# Recognizing a charged helical surface on a Caudoviricetes peptidase

Charged side chains are comfortable in water, and a binder that covers them must replace the interactions they lose. This site on a Caudoviricetes peptidase poses that problem across two helices and their connecting loop, where carboxylates and lysines lie among hydrophobic residues. The binder is an antibody Fv.

Target: MRKLEIESLEELEAIFREKTVDMTDNIREGIEEAMKNKKKTAILFEIFMDGMDTSFEISLASKEWITALENCLKHYGEWEMSDEAIDTYLLIKELKSKKL

Starting design: VH: QVQLPESGPRLVKPSETLSLTCSVSGESVNNDDYTWTWIRQHPGKGLEWIGNIFYIGYPSYSPSLKTRLTISIDTSKNQFYLRLNSATAADTAVYYCARLSQPYSRSPGYDPGMDVWGQGTTVTVSS VL: DIVMTQSPLSLPVTPGEPASISCRSSQSLLNKRGYNLLDWYLQKPGQSPQLLIYLASNRASGVPDRFSGSGSGTYFTLKISRVEAEDVGVYYCMQSGKFLHTFGQGTKVEIK

In silico complex, binder last:
Amino acid sequence: MRKLEIESLEELEAIFREKTVDMTDNIREGIEEAMKNKKKTAILFEIFMDGMDTSFEISLASKEWITALENCLKHYGEWEMSDEAIDTYLLIKELKSKKL
Amino acid sequence: QVQLPESGPRLVKPSETLSLTCSVSGESVNNDDYTWTWIRQHPGKGLEWIGNIFYIGYPSYSPSLKTRLTISIDTSKNQFYLRLNSATAADTAVYYCARLSQPYSRSPGYDPGMDVWGQGTTVTVSS
Amino acid sequence: DIVMTQSPLSLPVTPGEPASISCRSSQSLLNKRGYNLLDWYLQKPGQSPQLLIYLASNRASGVPDRFSGSGSGTYFTLKISRVEAEDVGVYYCMQSGKFLHTFGQGTKVEIK
């Protein structure tokens, strides 16, 4: 789970729009960890916004995991990161075999 | 019983687009155990990989052809396609489609590699 | 790009004798999961190519046991223990990487 400190929601949207390797890795790894622990929700980020006493989480429910992993797979493919793409593909196959 | 017949025009004029269709039977092009592959062979020469389309519709292209090449898939027709823009005589070849099974597939009974090939179709690019 | 180099390019054989073809890659084909991403194909005269060996050493379905593959990393060998007349054709190695593939130049096997 990655902790993010932001000044505004616009900054948060910009961070996700960049589609970096680190962001893609965090999404894949967060889903993988949730699968290993048999959770129904993958917690990907904890968000701390300036001027707030609390944080909030960005999470994905299990019904969203295949779509999110397919996006990760497309990005790893575009970056020619074969090992990460294979890892992502195998997670997708595992999810599809379990019948949601 | 999976079959991959290639089809399309056998004669293409220079500068025009070379377009081929691979019709898949006995298997779905939407099966995520496979990628769908185009390969060509110039007269008297060896095999040259052209590109793949991955199960989610994402293509991979040979670097030498990438700027002219489009591979696409139509799941409703169970077909995948090759388009090669700006054809030249150097594109004269036998074109094959093939099914590539992943070495990491969880489906039992499938061999990794290109285990099914079409019969090939000859395309001549000539003025 | 990974360059695949086959040797020899032409291999005249006598039926009943062994044959050996080598394939060398410019980079290791062994991935972090322990697979050697190297396949062998045979194209018989007038036919489409057919898969013989996948992941360096595994025979595809229906391939006779006289064919065997070995090697790891950057150097691979296909052996035919006793060549038969039906084994003539052009043999290709291919690096079977997930997104990009490269064939060797081919080895033409023919009867002396």

Every structure and effect described here is predicted, and none rests on a binding measurement. The prefixes H: and L: mark the antibody's heavy and light chains, while target residues have none. Numbering is sequential along each chain. Each mutant is made from and compared with the working design, the best so far.

## H:Asp32→Ile + H:Tyr104→Lys

This mutant scores below the starting design. In CDR-H1, H:Asp32 forms salt bridges with Lys93 and Lys96, while H:Tyr104 in CDR-H3 rests against Ile86 and Leu90. Isoleucine cannot pair with a charge, and lysine seems ill suited to a hydrophobic patch, but no reliable pose emerges to show the new contacts.

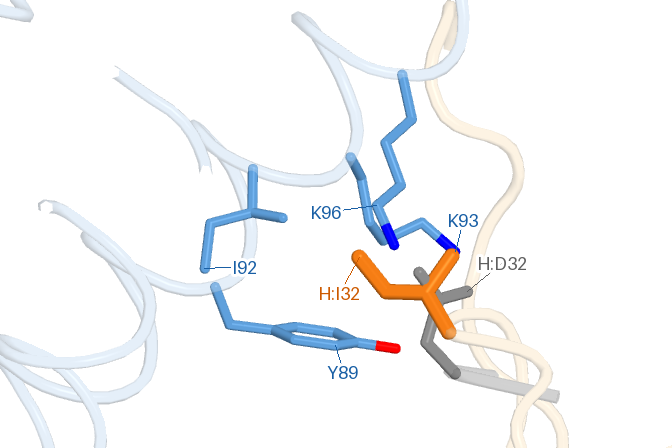
H:Asp32→Ile beside Tyr89, Lys93 and Lys96, with the old side chain gray, the new one orange and target residues blue. Dashes in these pictures mark polar contacts in a single prediction; a bond that most other predictions lack is treated as absent in the text.

## H:Asp32→Gly + L:Lys98→Arg

The result is a far poorer predicted binder. Glycine removes the same carboxylate, and arginine brings a broader cation to CDR-L3, where L:Lys98 touches Ile86. The complex cannot be modelled with confidence, and either substitution could be responsible.

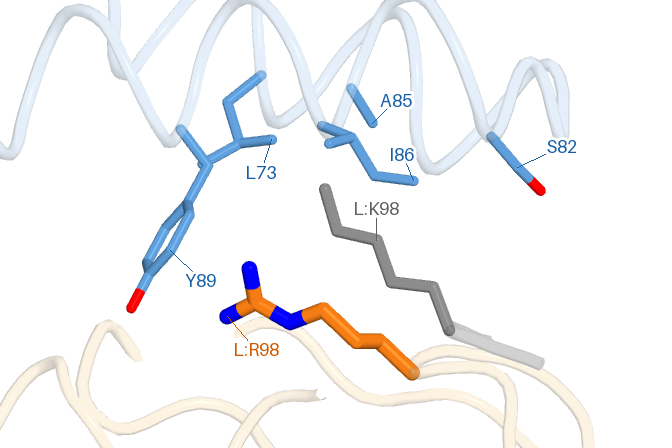
L:Lys98→Arg near Ser82, Ala85 and Ile86, overlaid on the earlier design's pose.

## L:Lys32→His + L:Lys98→Gln

This pair scores above the starting design and becomes the working design. In CDR-L1, L:Lys32 touches Asp83 and forms a salt bridge with Asp87; histidine packs against both and hydrogen-bonds to each. L:Gln98 gives up Ile86 and only grazes Ser82. A compact ring serving two carboxylates may outweigh one ion pair, although the substitutions are not tested separately.

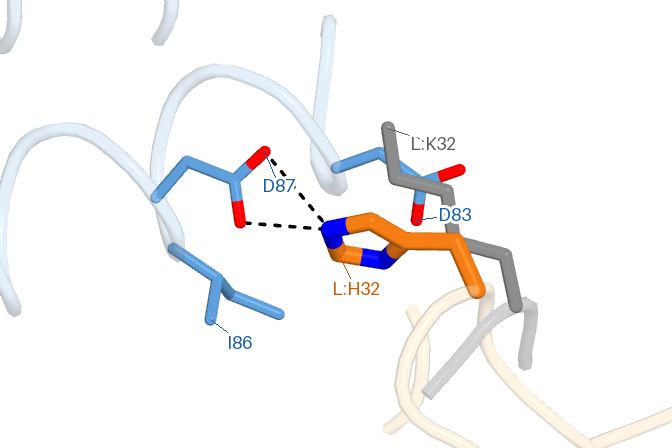
L:Lys32→His with Asp83, Ile86 and Asp87.

## L:Gly97→Arg

Arginine makes a better predicted binder and is carried forward. Glycine at this CDR-L3 position has no lasting target contact. Its replacement forms a salt bridge with Asp83 and hydrogen-bonds to Ser82 through both backbone and side chain. The gain plausibly comes from placing a cation at the acidic start of the helix.

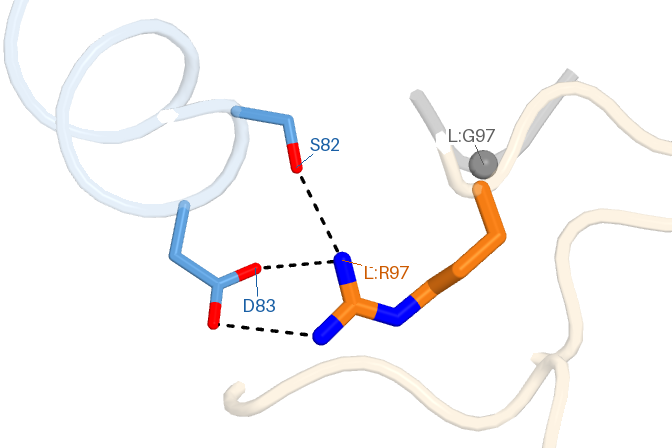
L:Gly97→Arg with Ser82 and Asp83.

## H:Ile56→Tyr + H:Pro59→Val

The mutant scores above the working design, and both CDR-H2 substitutions are kept. Like isoleucine, H:Tyr56 lies against Glu70, Leu73 and Lys74, but its backbone also hydrogen-bonds to Lys74. H:Phe54 loses contact with Leu73. Neither proline nor valine at H:59 steadily touches the target, so any contribution there is probably through loop shape.

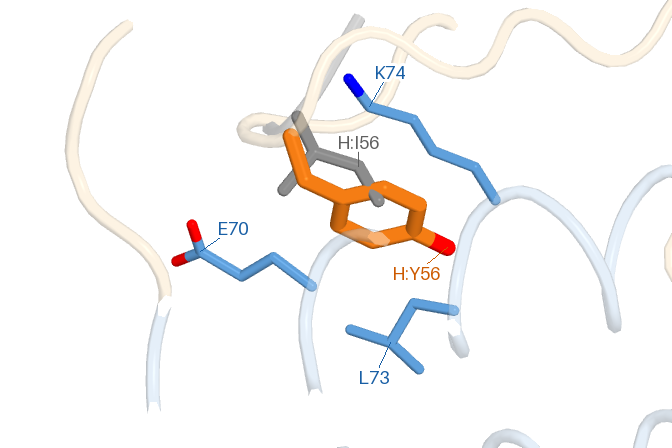
H:Ile56→Tyr with Glu70, Leu73 and Lys74.

## H:Ser60→Lys + H:Asp111→Glu

Together these give a better predicted binder, the new working design. Where serine makes no steady contact, H:Lys60 reaches from CDR-H2 to pack and pair with Glu80 and hydrogen-bond to the Gly77 backbone. Nearby, H:Tyr58 gains hydrogen bonds to Glu78 and L:Gln98 meets Glu80, though H:Tyr55 stops packing against Glu70. Position H:111 in CDR-H3 has no steady contact before or after, making lysine the likelier contributor.

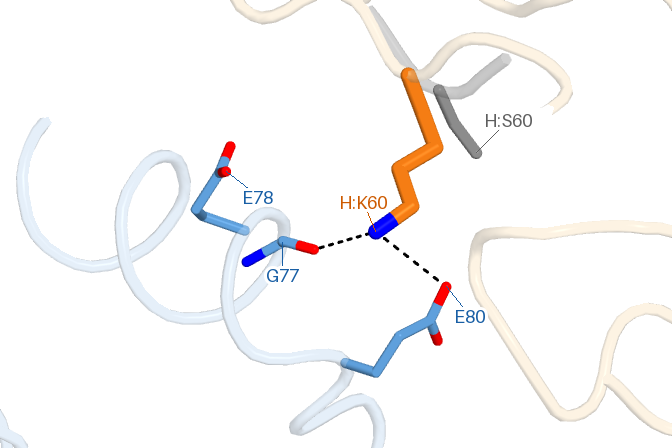
H:Ser60→Lys with Gly77, Glu78 and Glu80.

## H:Tyr56→Phe + L:Phe99→Tyr

This exchange scores far below the working design. H:Phe56 retains Glu70 and Leu73 but loses Lys74. In CDR-L3, L:Phe99 covers Gly77, Glu80, Ser82 and Ala85; tyrosine keeps the backbone hydrogen bond to Glu80 but packs only against Gly77 and Ala85. Other CDR-H2 contacts also lapse, suggesting that removing one hydroxyl and adding another disturbs the wider fit.

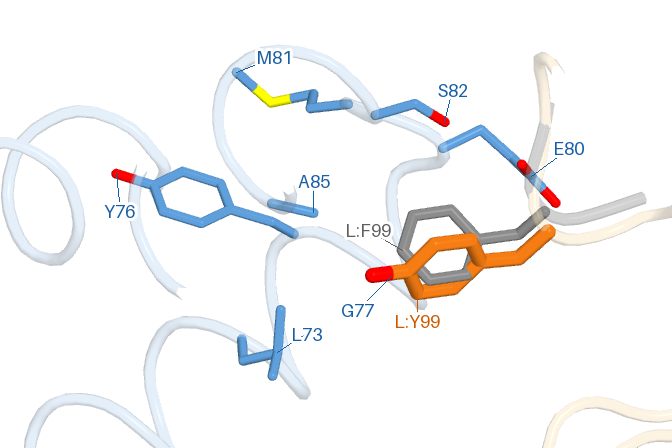
L:Phe99→Tyr among Gly77, Glu80, Ser82 and Ala85.

## H:Asp32→Asn + H:Tyr55→Gly

A much poorer predicted binder results. Asparagine has the size of aspartate without its charge, loses both lysine salt bridges and merely brushes Tyr89. Glycine in CDR-H2 removes the hydrogen bond from H:Tyr55 to Glu70 and its packing against Tyr89. H:Tyr56 and H:Tyr58 lose contacts too, so the cost may be widely shared.

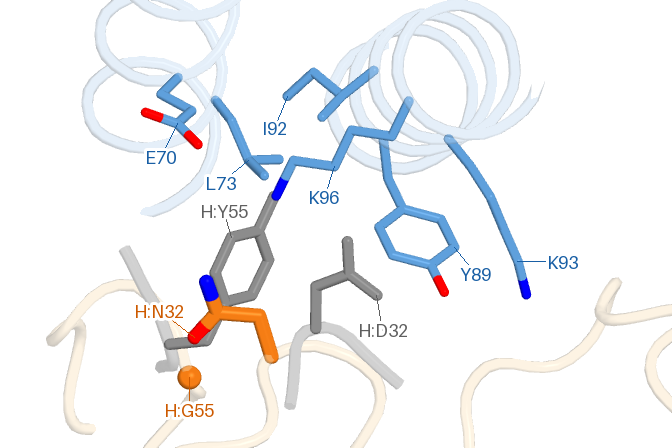
H:Asp32→Asn + H:Tyr55→Gly with Glu70, Tyr89, Lys93 and Lys96.

## L:Leu100→Val

Valine scores about level with leucine, which stays. Both hydrogen-bond to Glu80 through the CDR-L3 backbone, which may explain why a shorter side chain is tolerated, even though L:Gln98 slips away from Glu80.

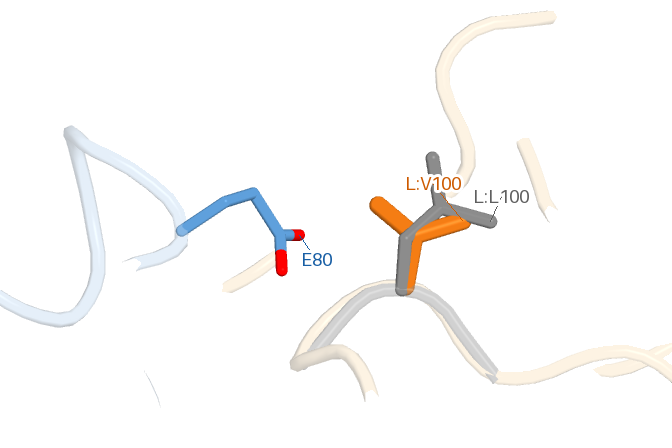
L:Leu100→Val beside Glu80.

## H:Tyr56→Ile

Restoring isoleucine gives a far poorer predicted binder. It still touches Glu70, Leu73 and Lys74, but its backbone no longer hydrogen-bonds to Lys74. H:Tyr58 also loses a hydrogen bond to Glu78, and L:Gln98 leaves Glu80. This single substitution isolates the value of tyrosine, which may hold the loop in position for its neighbours.

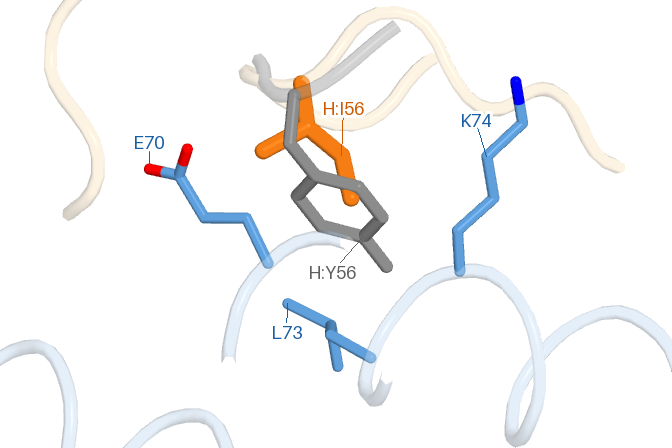
H:Tyr56→Ile with Glu70, Leu73 and Lys74.

## H:Tyr56→Gly + L:His32→Ser

The mutant scores far below the working design and yields no dependable pose. Glycine removes the ring lying against Leu73 and Lys74, while serine is probably too short to span Asp83, Ile86 and Asp87 as histidine does.

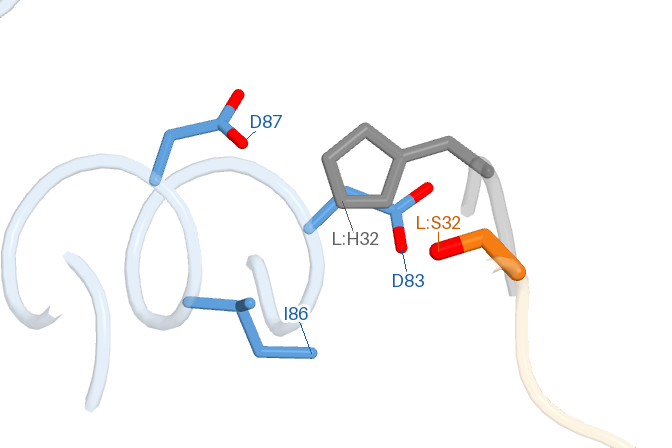
L:His32→Ser with Asp83, Ile86 and Asp87.

## H:Tyr56→Pro + L:Arg33→Glu

This combination is a much poorer predicted binder, and its placement is uncertain. Proline removes the aromatic ring and constrains a backbone that hydrogen-bonds to Lys74. In CDR-L1, L:Arg33 pairs with Asp87 and leans on Leu90, so glutamate would be expected to turn attraction into repulsion.

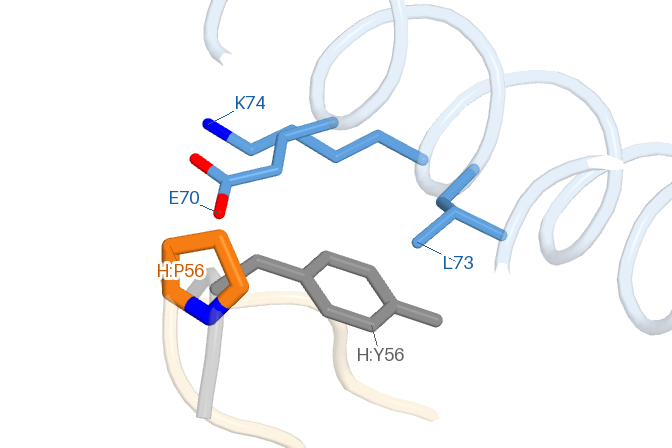
H:Tyr56→Pro near Glu70, Leu73 and Lys74, overlaid on the earlier design's pose.

## H:Lys60→Gly + H:Gln102→Arg

With these substitutions the design scores far below its parent. Glycine cannot replace the lysine's links to Gly77 and Glu80. H:Gln102 in CDR-H3 sits against Tyr89, where a longer, charged arginine may fit badly. Without a trustworthy pose, both explanations remain tentative.

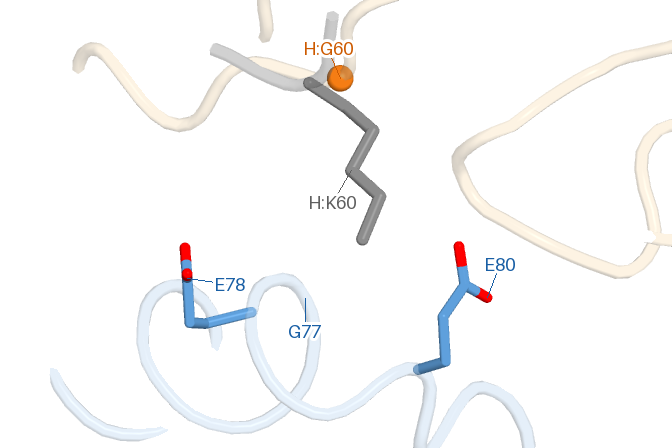
H:Lys60→Gly near Gly77, Glu78 and Glu80, overlaid on the earlier design's pose.

## H:Tyr58→Asn + H:Tyr104→Val

Replacing both tyrosines produces a far poorer predicted binder. H:Tyr58 in CDR-H2 covers Lys74, Gly77 and Glu78 and hydrogen-bonds to the latter two; asparagine scarcely reaches them. At H:104, valine touches Leu90 in place of Ile86. Light-chain contacts with Glu80 also fall away, consistent with a looser fit overall.

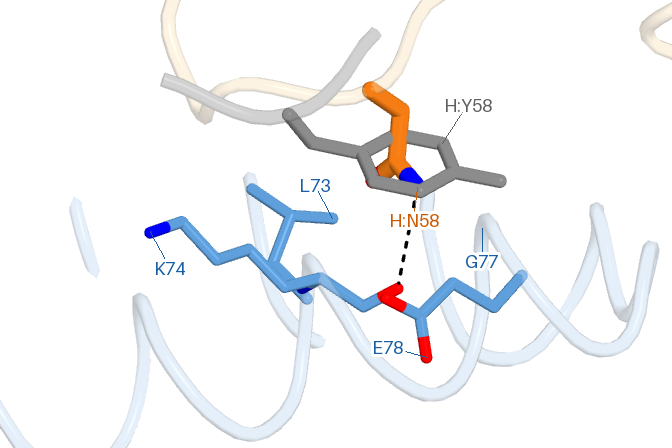
H:Tyr58→Asn with Leu73, Lys74, Gly77 and Glu78.

## H:Asp32→His + H:Tyr58→Arg

This mutant scores far below the working design, with no convincing model of the complex. Histidine offers Lys93 and Lys96 no negative charge. Arginine could in principle pair with Glu78, but it would also lie near Lys74 and may not reproduce the ring's fit over Gly77.

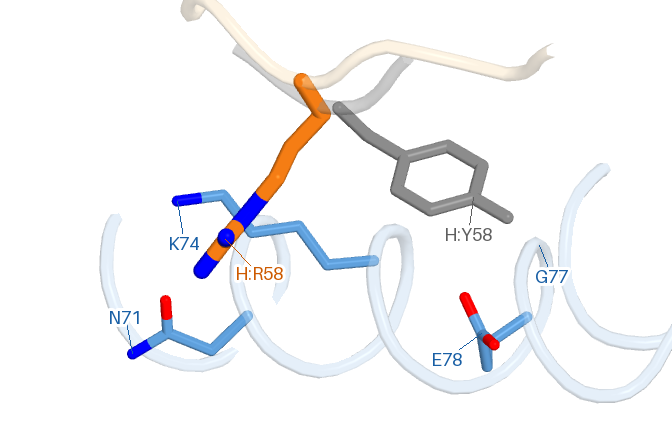
H:Tyr58→Arg near Lys74, Gly77 and Glu78, overlaid on the earlier design's pose.

## H:Asp33→Trp + L:Phe99→Asn

The pair makes a much poorer predicted binder. In CDR-H1, tryptophan replaces a salt bridge to Lys93 with packing alone. L:Asn99 keeps its backbone hydrogen bond to Glu80 but none of the ring's packing, and H:Lys60 loses its bond to Gly77. Both charge pairing and nonpolar cover appear to suffer.

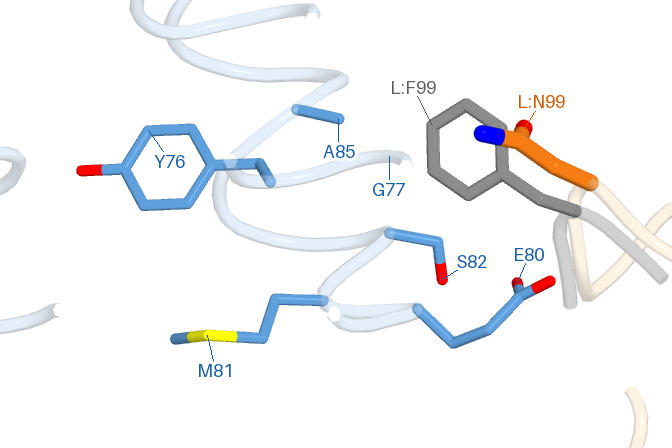
L:Phe99→Asn among Gly77, Glu80, Ser82 and Ala85.

## L:Phe99→Asp

Aspartate scores below phenylalanine and is not adopted. Its backbone still hydrogen-bonds to Glu80, but the aromatic packing disappears and the new carboxylate sits close to that of Glu80. H:Tyr58 also loses a hydrogen bond to Glu78. Lost packing and repulsion probably both contribute.

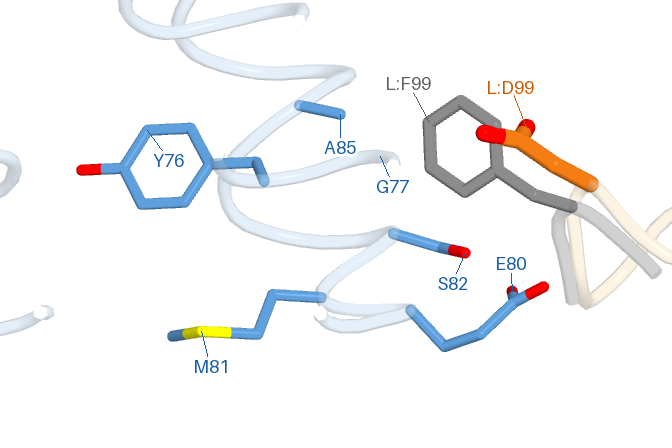
L:Phe99→Asp among Gly77, Glu80, Ser82 and Ala85.

## The resulting design

The best design carries H:Ile56→Tyr + H:Pro59→Val + H:Ser60→Lys + H:Asp111→Glu + L:Lys32→His + L:Gly97→Arg + L:Lys98→Gln. It scores far above the starting design, and its interface is predicted with confidence.

Final design: VH: QVQLPESGPRLVKPSETLSLTCSVSGESVNNDDYTWTWIRQHPGKGLEWIGNIFYYGYVKYSPSLKTRLTISIDTSKNQFYLRLNSATAADTAVYYCARLSQPYSRSPGYEPGMDVWGQGTTVTVSS VL: DIVMTQSPLSLPVTPGEPASISCRSSQSLLNHRGYNLLDWYLQKPGQSPQLLIYLASNRASGVPDRFSGSGSGTYFTLKISRVEAEDVGVYYCMQSRQFLHTFGQGTKVEIK

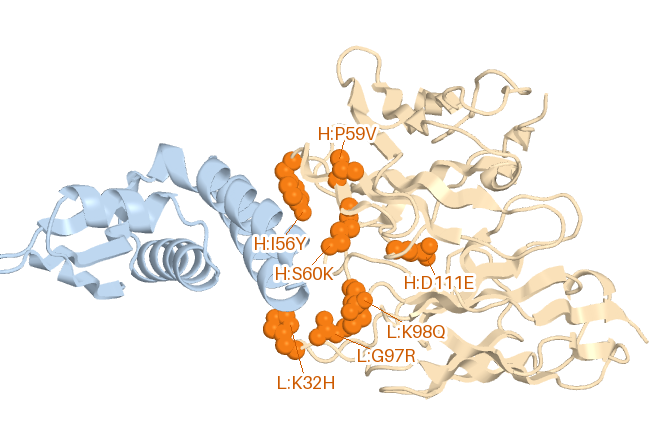
The whole final complex, with the target pale blue, the binder pale orange and side chains that differ from the start as orange spheres.

## What the site asks of a binder

The predictions favor charge matched patch by patch. Carboxylates at H:32 and H:33 meet the basic patch of Lys93 and Lys96. Along the acidic stretch, H:Lys60 pairs with Glu80, L:Arg97 with Asp83 and L:Arg33 with Asp87, while L:His32 hydrogen-bonds to both aspartates.

They also favor particular aromatic rings: tyrosine at H:56 against Leu73 and Lys74, tyrosine at H:58 over Gly77 and Glu78, and phenylalanine at L:99 between Gly77 and Ala85. Single substitutions support L:Arg97, H:Tyr56 and L:Phe99 directly, whereas the other preferences are inferred from contacts and paired changes. L:100, which engages the target through its backbone, accepts either leucine or valine.

On this computed evidence, a design should avoid shrinking those rings, removing the carboxylates that face the lysines, or placing negative charge beside Glu80 or Asp87.